# Designing a minibinder against a bacterial N-acetyltransferase domain-containing protein

The target is a bacterial N-acetyltransferase domain-containing protein.

Target sequence: MPFIEPVVLTSRDINLVPLAIDHEAGLRAAAADGELWNLRITSVPAPHETRGYIDAALKGRDEGHRFPFAVMENASGMVLGSTSYHDILPDVKRVEIGYTWYAKRVQRSPVNTTCKLLLLTHAFDTLGCNVVGWRTDNFNIESQRAIERLGAKKDGVIRGNVLRRDGTIRDTVMYSLHRGEWPEVRAHLHYLLNKPRGL

Starting minibinder: SDEETKKNIKKFAKQAIANGAPIIVIDVPNKSKFLKFLIKFLKEYIKEKGLSKRERKQAKKNLKIAKKAYKKAKKEEKKKQ

Backbone model:
Amino acid sequence: MPFIEPVVLTSRDINLVPLAIDHEAGLRAAAADGELWNLRITSVPAPHETRGYIDAALKGRDEGHRFPFAVMENASGMVLGSTSYHDILPDVKRVEIGYTWYAKRVQRSPVNTTCKLLLLTHAFDTLGCNVVGWRTDNFNIESQRAIERLGAKKDGVIRGNVLRRDGTIRDTVMYSLHRGEWPEVRAHLHYLLNKPRGL
Amino acid sequence: SDEETKKNIKKFAKQAIANGAPIIVIDVPNKSKFLKFLIKFLKEYIKEKGLSKRERKQAKKNLKIAKKAYKKAKKEEKKKQ
């Protein structure tokens, strides 16, 4: 049996559902909110690339190194974006979270925090992971800050290891969160989601 | 509201069943109440004549998972009382 099986991860306002071809129109619409493909440092597909993006993600799932989700808004049924487990290492029970992007209208909302709560809870509490990791572009300061706000620790920087879409070469910043740190992170995520807004 | 919750459950549970996916409830207000609504929906949905054999099998699996989660949630509520 694969380490990560299909699953729906449920919260009040959003669900993470296994990415499927029928999410194509919704993903295209979500990416169009902010024309996110124009960002230099992104995995977000342009409108004509949406189907290929889904096909590549599902191929990674079939090969066992990626499990992609659609981020769904419960009230409307709309697709808000996508996120994935990837670099799945069953022998050591390690996964990474990435390929994460959201429609511009929800980027300054609780959606990302909720997604991290759902993914981390499942990884640590159900899958029994020892480590959850992240990696991001050295110029993606927003991603780095979001990861660090979770309490994740910087493992290091791999220099010159990835070709960007524009043909330049990036350094990759590596982060991780260990199982022993998860209870405190879980409490913090619940605090962030339940505190009065503006605090 | 409870009616919005039931409506949302109906929509995503059908989707999960069609895609062969278990439902894991992580972050909802009043987890035991949410699971009770999910269990009620699944019991009724399993009886629908239009389900494929695969969909009915998945719905039964999701019902077992939801019942187990419900028992756990009720135990945890008693510990906090």
């Amino acid at each position: 049996m694969p380490f990560i099986e299909p699953v729906v991860l449920t919260s009040r306002d959003i669900n993470l559902v296994p990415l499927a071809i029928d999410h194509e129109a919704g993903l295209r619409a979500a990416a169009a909110d902010g024309e996110l493909w124009n960002l230099r440092i992104t995995s977000v597909p342009a409108p004509h690339e949406t189907r290929g993006y889904i096909d590549a993600a599902l191929k990674g799932r079939d090969e066992g190194h990626r499990f992609p989700f659609a981020v769904m808004e419960n009230a409307s049924g709309m697709v808000l974006g996508s996120t994935s487990y990837h670099d799945i290492l069953p022998d050591v029970k390690r996964v990474e979270i990435g390929y994460t992007w959201y429609a511009k209208r929800v980027q300054r909302s609780p959606v990302n925090t909720t997604c991290k709560l759902l993914l981390l809870t499942h990884a640590f509490d159900t899958l029994g992971c020892n480590v959850v990791g992240w990696r991001t572009d050295n110029f993606n300061i927003e991603s780095q800050r979001a990861i660090e706000r979770l309490g994740a620790k910087k493992d290091g920087v791999i220099r010159g290891n990835v070709l960007r879409r524009d043909g330049t070469i990036r350094d990759t910043v590596m982060y991780s969160l260990h199982r022993g740190e998860w209870p405190e992170v879980r409490a913090h995520l619940h605090y962030l989601l339940n505190k009065p807004r503006g605090l | 509201s409870d009616e919005e919750t039931k409506k949302n459950i109906k929509k995503f549970a059908k989707q999960a069943i069609a895609n062969g996916a278990p439902i894991i409830v992580i972050d909802v207000p009043n987890k035991s109440k949410f699971l009770k609504f999910l269990i009620k929906f699944l019991k009724e949905y399993i009886k629908e004549k239009g389900l494929s054999k695969r969909e009915r099998k998945q719905a039964k699996k999701n019902l077992k998972i939801a019942k187990k989660a419900y028992k756990k949630a009720k135990k945890e509520e008693k510990k906090k009382q």

Every structure and binding outcome here is a computed prediction, untested by experiment.

## The binder's strand

Our first mutant changes the binder's Ile23 to Leu and Lys80 to Glu, and is predicted to strengthen binding. On the binder's strand, Ile23 only grazes target Val8 and Thr10, while leucine, branching farther from the backbone, settles against both. Glu80, like the lysine, has no lasting target contact. The binder's first helix also trades contacts, gaining a hydrogen bond from Lys11 to the backbone of target Asn74. Leucine is the likelier contributor, though it is not tested alone. This mutant becomes the incumbent, our best design so far.

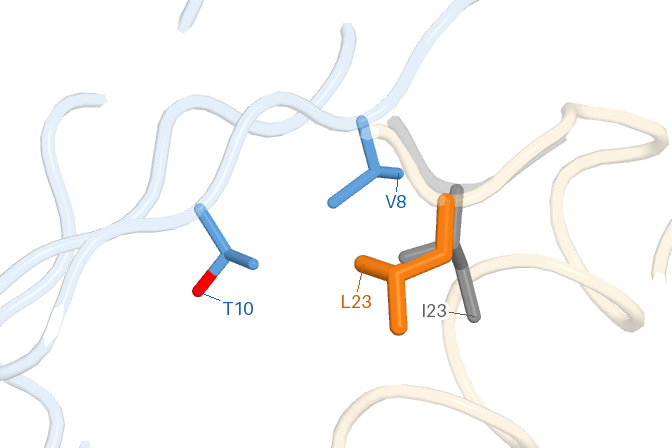
Ile23 to Leu beside target Val8 and Thr10, with the old side chain gray, the new one orange and target residues blue. Each close-up shows one of several predicted models, with close polar atoms joined by dashes; the text follows the consensus of the predictions, so the two can differ.

Next come Leu23 to Ala and Asp27 to Leu, for a large predicted loss. Alanine is too short to cover target Val8 and Thr10. Leu27 keeps the aspartate's contacts with target Ser11, Arg12 and Leu117 and adds Thr10 and Leu118, so extra contacts do not guarantee a better design. We keep the incumbent.

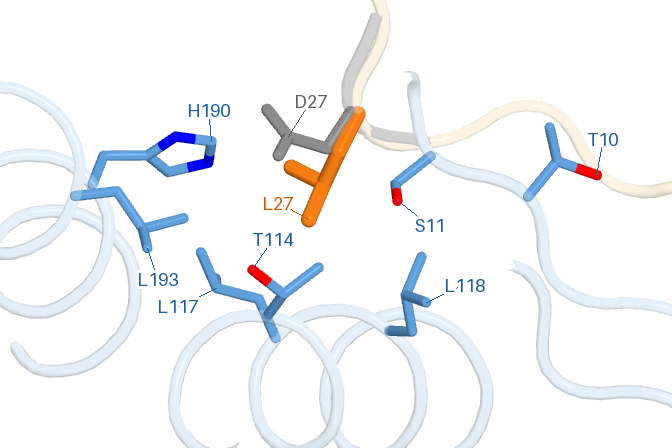
Asp27 to Leu near target Thr10, Ser11, Leu117 and Leu118.

## The first helix and the loops

With Asn8 to Tyr, predicted binding is essentially unchanged. The ring reaches from the binder's first helix to target Asn74, which the asparagine does not steadily touch, but binder Lys11 loses its hydrogen bond there. The changes may cancel, and Asn8 stays.

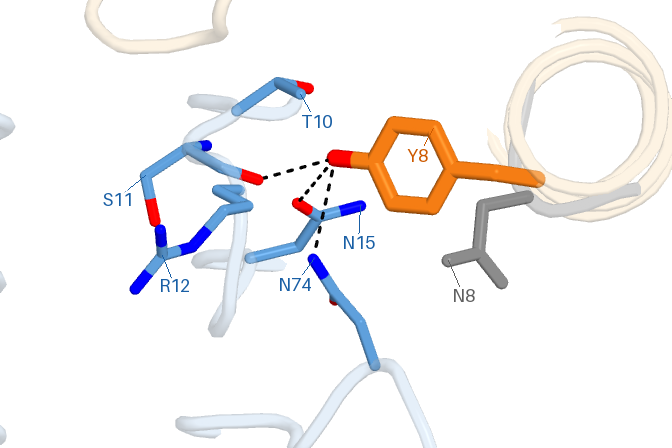
Asn8 to Tyr near target Asn15 and Asn74.

Gly20 to Ala with Ile26 to Phe is far less likely to bind, by the model, which cannot place this mutant reliably. In the incumbent, Gly20 skims target Pro6, and Ile26 nestles against target Leu9, Leu118 and Thr121. A ring may crowd that largely hydrophobic patch, or the loop may need glycine's flexibility.

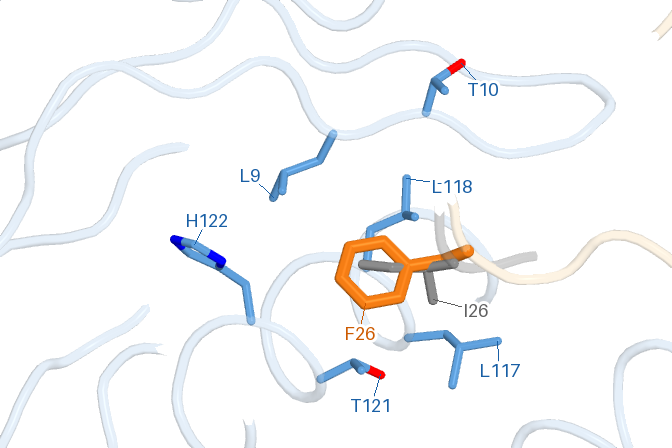
Ile26 to Phe among target Leu9, Leu118 and Thr121.

Phe12 to Tyr with Ile26 to Val is predicted to weaken binding. Tyrosine keeps the ring's contacts with target Asn15 and Asn74 and adds Val17 and Met72. But valine, a carbon shorter, loses target Leu9, and binder Lys11 loses its hydrogen bond. Either loss could matter, and the incumbent stands.

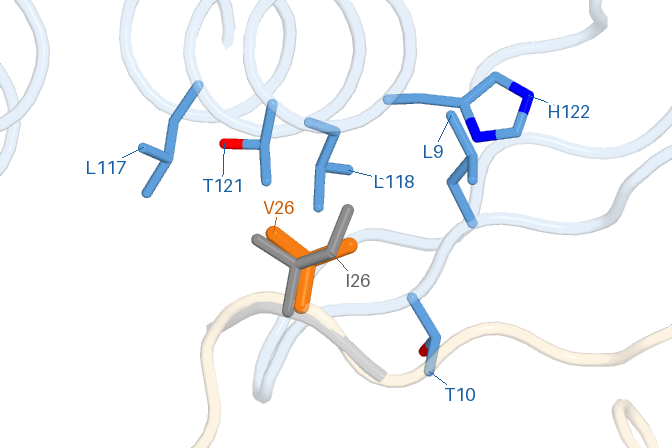
Ile26 to Val beside target Leu9, Leu118 and Thr121.

## The start of the strand

Pro22 to Ala gives a predicted gain. Proline rests against target Val7 and makes a backbone hydrogen bond with Val8, but it has no amide hydrogen to donate. Alanine has one, and bonds with the backbone of target Pro6 as well. That longer strand pairing probably outweighs the lost contacts with target Val7, Val17 and Asn74. We carry Ala22 forward.

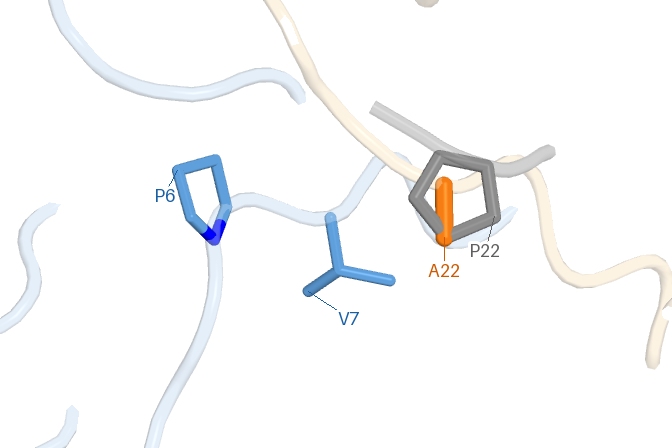
Pro22 to Ala beside target Pro6 and Val7.

Ala22 to Tyr leaves predicted binding about level. The backbone bonds survive and the ring leans on target Glu5, while Glu5 loses its salt bridge with binder Lys61. The backbone seems to matter more here than the side chain. Alanine stays.

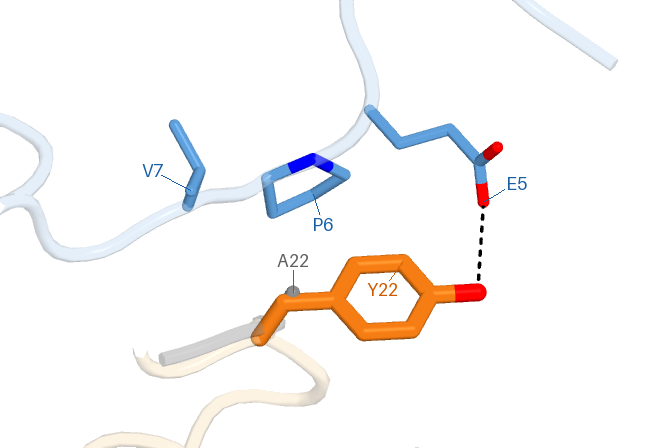
Ala22 to Tyr beside target Glu5, Pro6 and Val7.

## The strand and its flanks

For Val25 to Arg with Asp27 to Gln, predicted binding is much weaker, with no dependable bound structure. In the incumbent, Val25 only brushes target Thr10, while Asp27 lies against target Ser11 and Leu117 and pairs with the backbone of Arg12. Longer side chains or the added positive charge might unsettle this stretch.

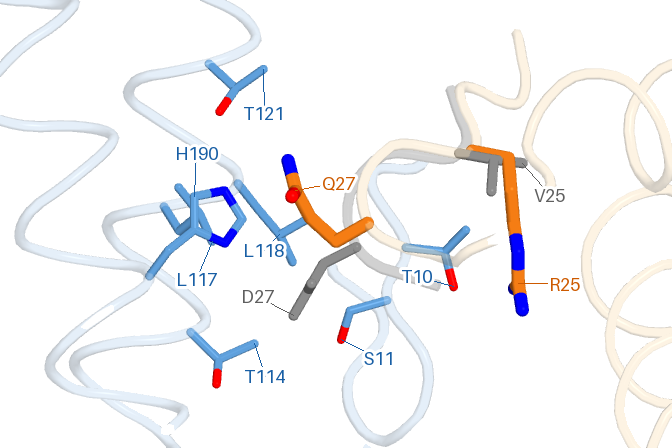
Asp27 to Gln and Val25 to Arg near target Thr10, Ser11 and Leu117.

Gly20 to Phe with Val28 to Lys brings a large predicted loss, and the binder's position is again uncertain. Val28 normally rests on target Ser11, and a lysine there might repel the neighbouring Arg12. This is also another loss involving Gly20, though neither mutation is isolated.

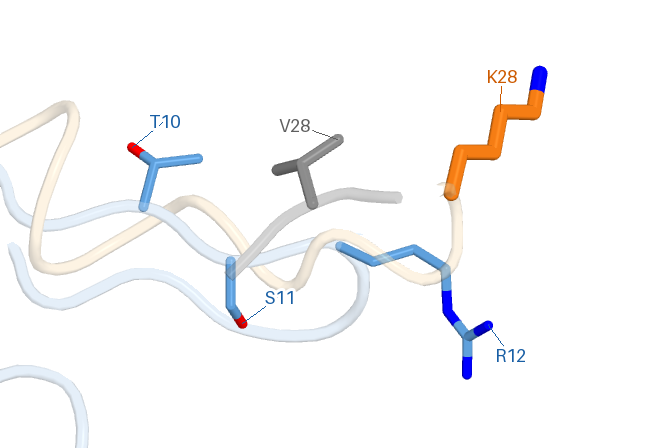
Val28 to Lys, laid onto the incumbent's pose, near target Ser11 and Arg12.

Ala21 to Leu with Ala22 to Phe is predicted to weaken binding greatly. Leu21 keeps target Pro6 but exchanges Val7 for Val8 and Pro18. Phe22 retains the backbone bonds and touches target Glu5 and Val7, while binder Lys61 loses its salt bridge. Since Tyr22 loses that bridge harmlessly, suspicion falls on bulk at position 21, although the contacts show no clear cause.

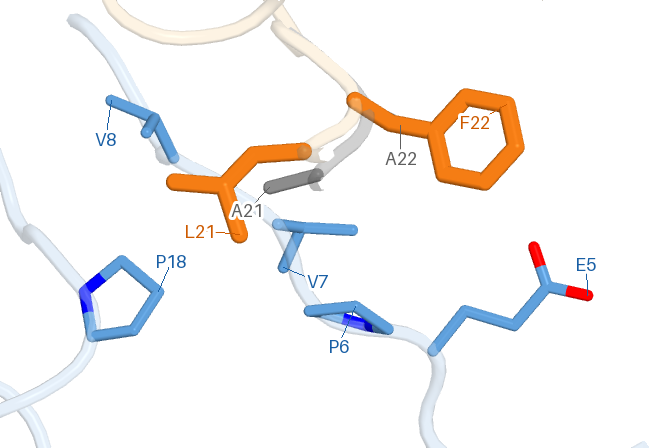
Ala22 to Phe and Ala21 to Leu along target Glu5 to Val8 and Pro18.

Now Phe12 to Tyr and Ile26 to Val return, on the Ala22 incumbent, and predicted binding barely moves. Tyrosine keeps target Asn15 and swaps Asn74 for Val17. This time valine reaches target Leu9 as well as Leu118 and Thr121. The pair's effect seems to depend on its background, and we do not adopt it.

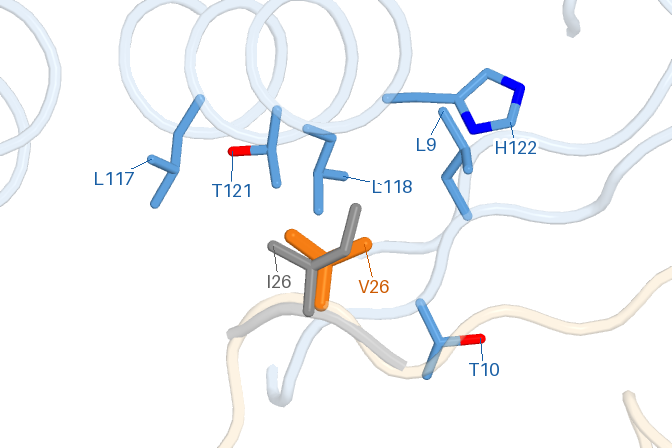
Ile26 to Val beside target Leu9, Leu118 and Thr121.

Ala16 to Arg with Ala22 to Asp is much less likely to bind, by the model, and yields no trustworthy complex. Binder Ala16 sits against target Val8, where arginine may not fit. Asp22 would also bring negative charge near target Glu5. Either could be responsible.

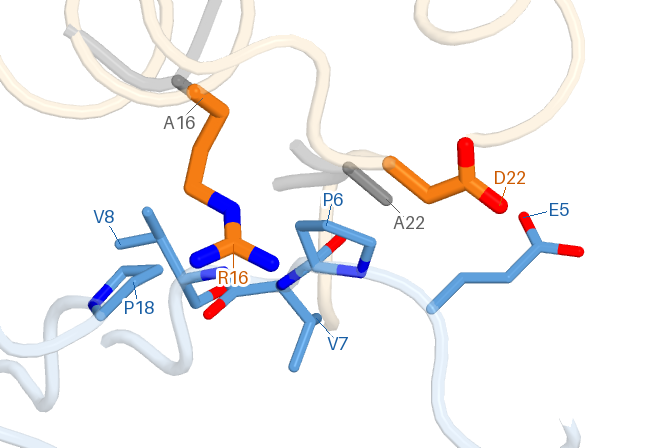
Ala22 to Asp and Ala16 to Arg, laid onto the incumbent's pose, near target Glu5, Pro6 and Val8.

Ile26 to Ser with Asp27 to Leu produces a steep predicted loss, with no settled placement. Small, polar serine is a poor substitute for isoleucine against target Leu118 and Thr121. But Leu27 also appears in an earlier large loss, so we cannot blame serine alone.

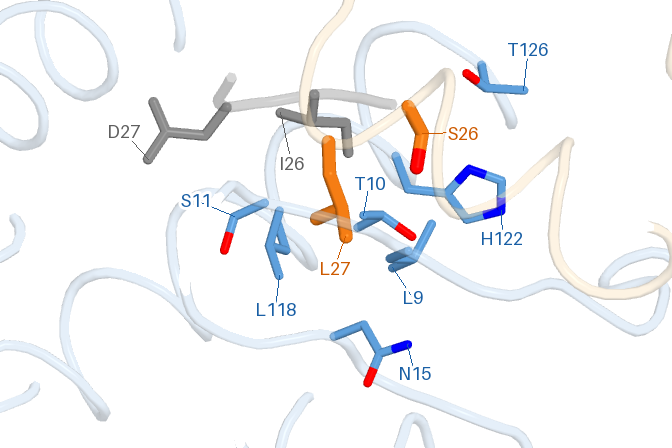
Asp27 to Leu and Ile26 to Ser, laid onto the incumbent's pose, near target Leu9, Ser11 and Leu118.

With Ala22 to Met and Val28 to Leu, predicted binding holds steady. Methionine preserves the backbone bonds and adds contact with target Val7, while position 28 shifts from target Ser11 to Arg12. Both are tolerated, but the incumbent remains.

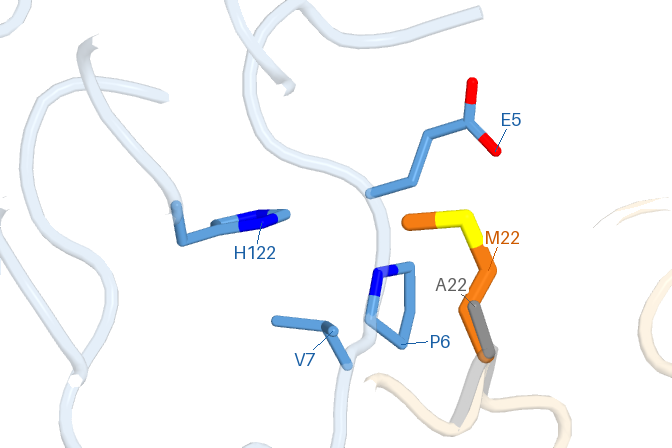
Ala22 to Met beside target Glu5, Pro6 and Val7.

## The first helix and the strand beside it

Thr5 to Ser with Ile9 to Ala is predicted to strengthen binding. Thr5 only skirts target Arg12, and Ile9, Ser5 and Ala9 have no persistent target contact. The changes appear farther along the helix: binder Lys11 regains its bond to target Asn74, and binder Gln15 hydrogen-bonds to target Asn15 and touches Val17. Perhaps smaller side chains let the helix sit better. Both mutations join the incumbent.

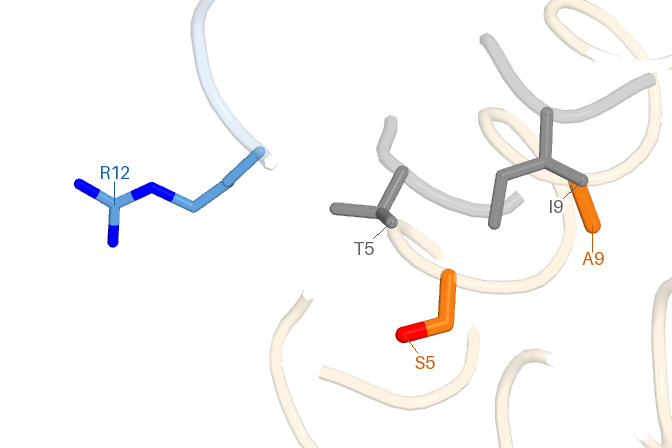
Thr5 to Ser and Ile9 to Ala, with target Arg12.

Asn19 to Gln with Ala22 to Gly makes no real difference to predicted binding. The longer glutamine lies against target Val17, which asparagine hardly reaches. Glycine keeps the bonds to target Pro6 and Val8, again suggesting that position 22 works through its backbone. We keep neither mutation.

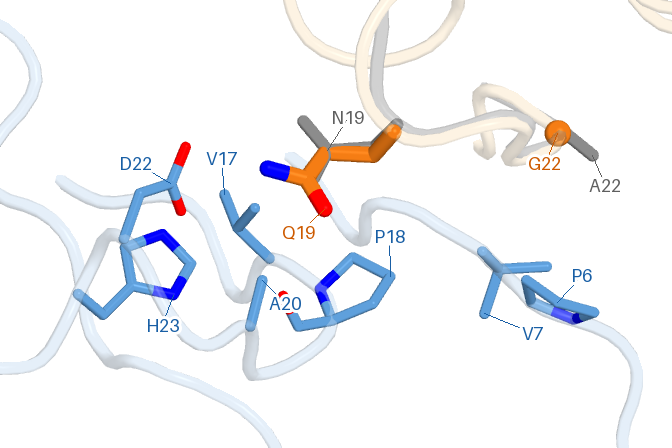
Ala22 to Gly and Asn19 to Gln near target Pro6, Val7, Val17 and Pro18.

For Ile24 to Ala with Val25 to Ala, predicted binding is far weaker, and the model finds no convincing arrangement. Binder Ile24 covers target Val7 and Leu9 while its backbone pairs with Val8 and Thr10. Alanines probably sacrifice both that hydrophobic cover and the strand preference of branched side chains.

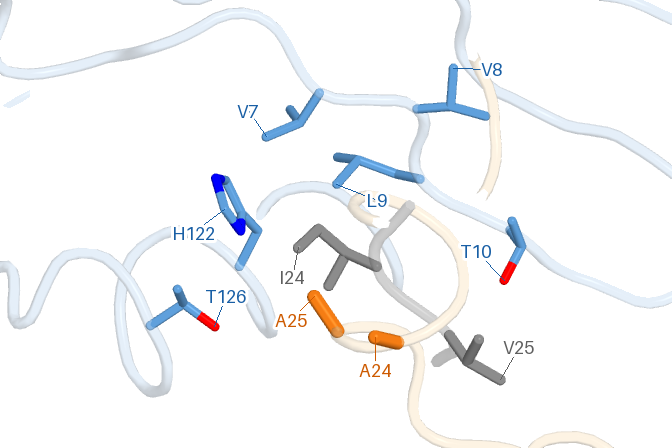
Ile24 to Ala and Val25 to Ala, laid onto the incumbent's pose, along target Val7 to Thr10.

Phe12 to Trp with Asp27 to Ser gives a predicted loss. Tryptophan touches the same target residues as phenylalanine, Thr10, Asn15 and Asn74, but binder Gln15 loses its contacts, perhaps displaced by the larger ring. Serine keeps the backbone bonds yet loses target Ser11 and Leu117. The incumbent stays.

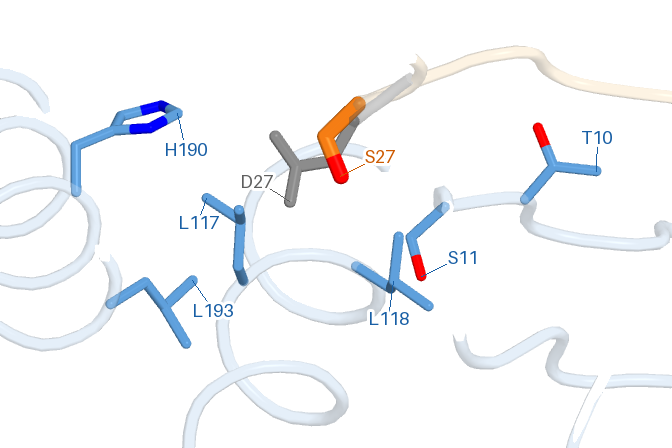
Asp27 to Ser near target Thr10, Ser11 and Leu117.

## What this target wants

The best design carries Thr5 to Ser, Ile9 to Ala, Pro22 to Ala, Ile23 to Leu and Lys80 to Glu. Its predicted binding is far stronger than the starting design's.

Final minibinder: SDEESKKNAKKFAKQAIANGAALIVIDVPNKSKFLKFLIKFLKEYIKEKGLSKRERKQAKKNLKIAKKAYKKAKKEEKKEQ

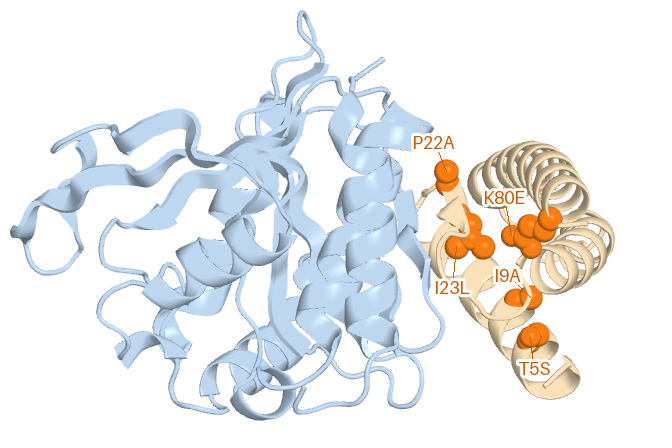
The final complex, with the target pale blue, the binder pale orange and side chains that differ from the start as orange spheres.

The predictions favor a binder strand whose backbone pairs along target Pro6 to Arg12. Binder position 22 needs a free amide hydrogen, and alanine is enough. Hydrophobic side chains cover the pairing: Leu23 on target Val8 and Thr10, Ile24 on target Val7 and Leu9, and Ile26 on target Leu9, Leu118 and Thr121. Asp27 is worth keeping, since every mutant replacing it fares worse.

Around that core, the predictions favor small residues at binder positions 5, 9, 16, 20 and 21, and phenylalanine at 12. Binder Lys11 and Gln15 supply hydrogen bonds to target Asn74 and Asn15, and binder Lys61 pairs with target Glu5.

They disfavor proline at binder position 22, alanines across 23 to 25, a ring or small polar residue at 26, and new charges at 16, 22, 25 or 28. Apart from the proline, these warnings come from paired mutations, so the blame on any single residue remains an inference.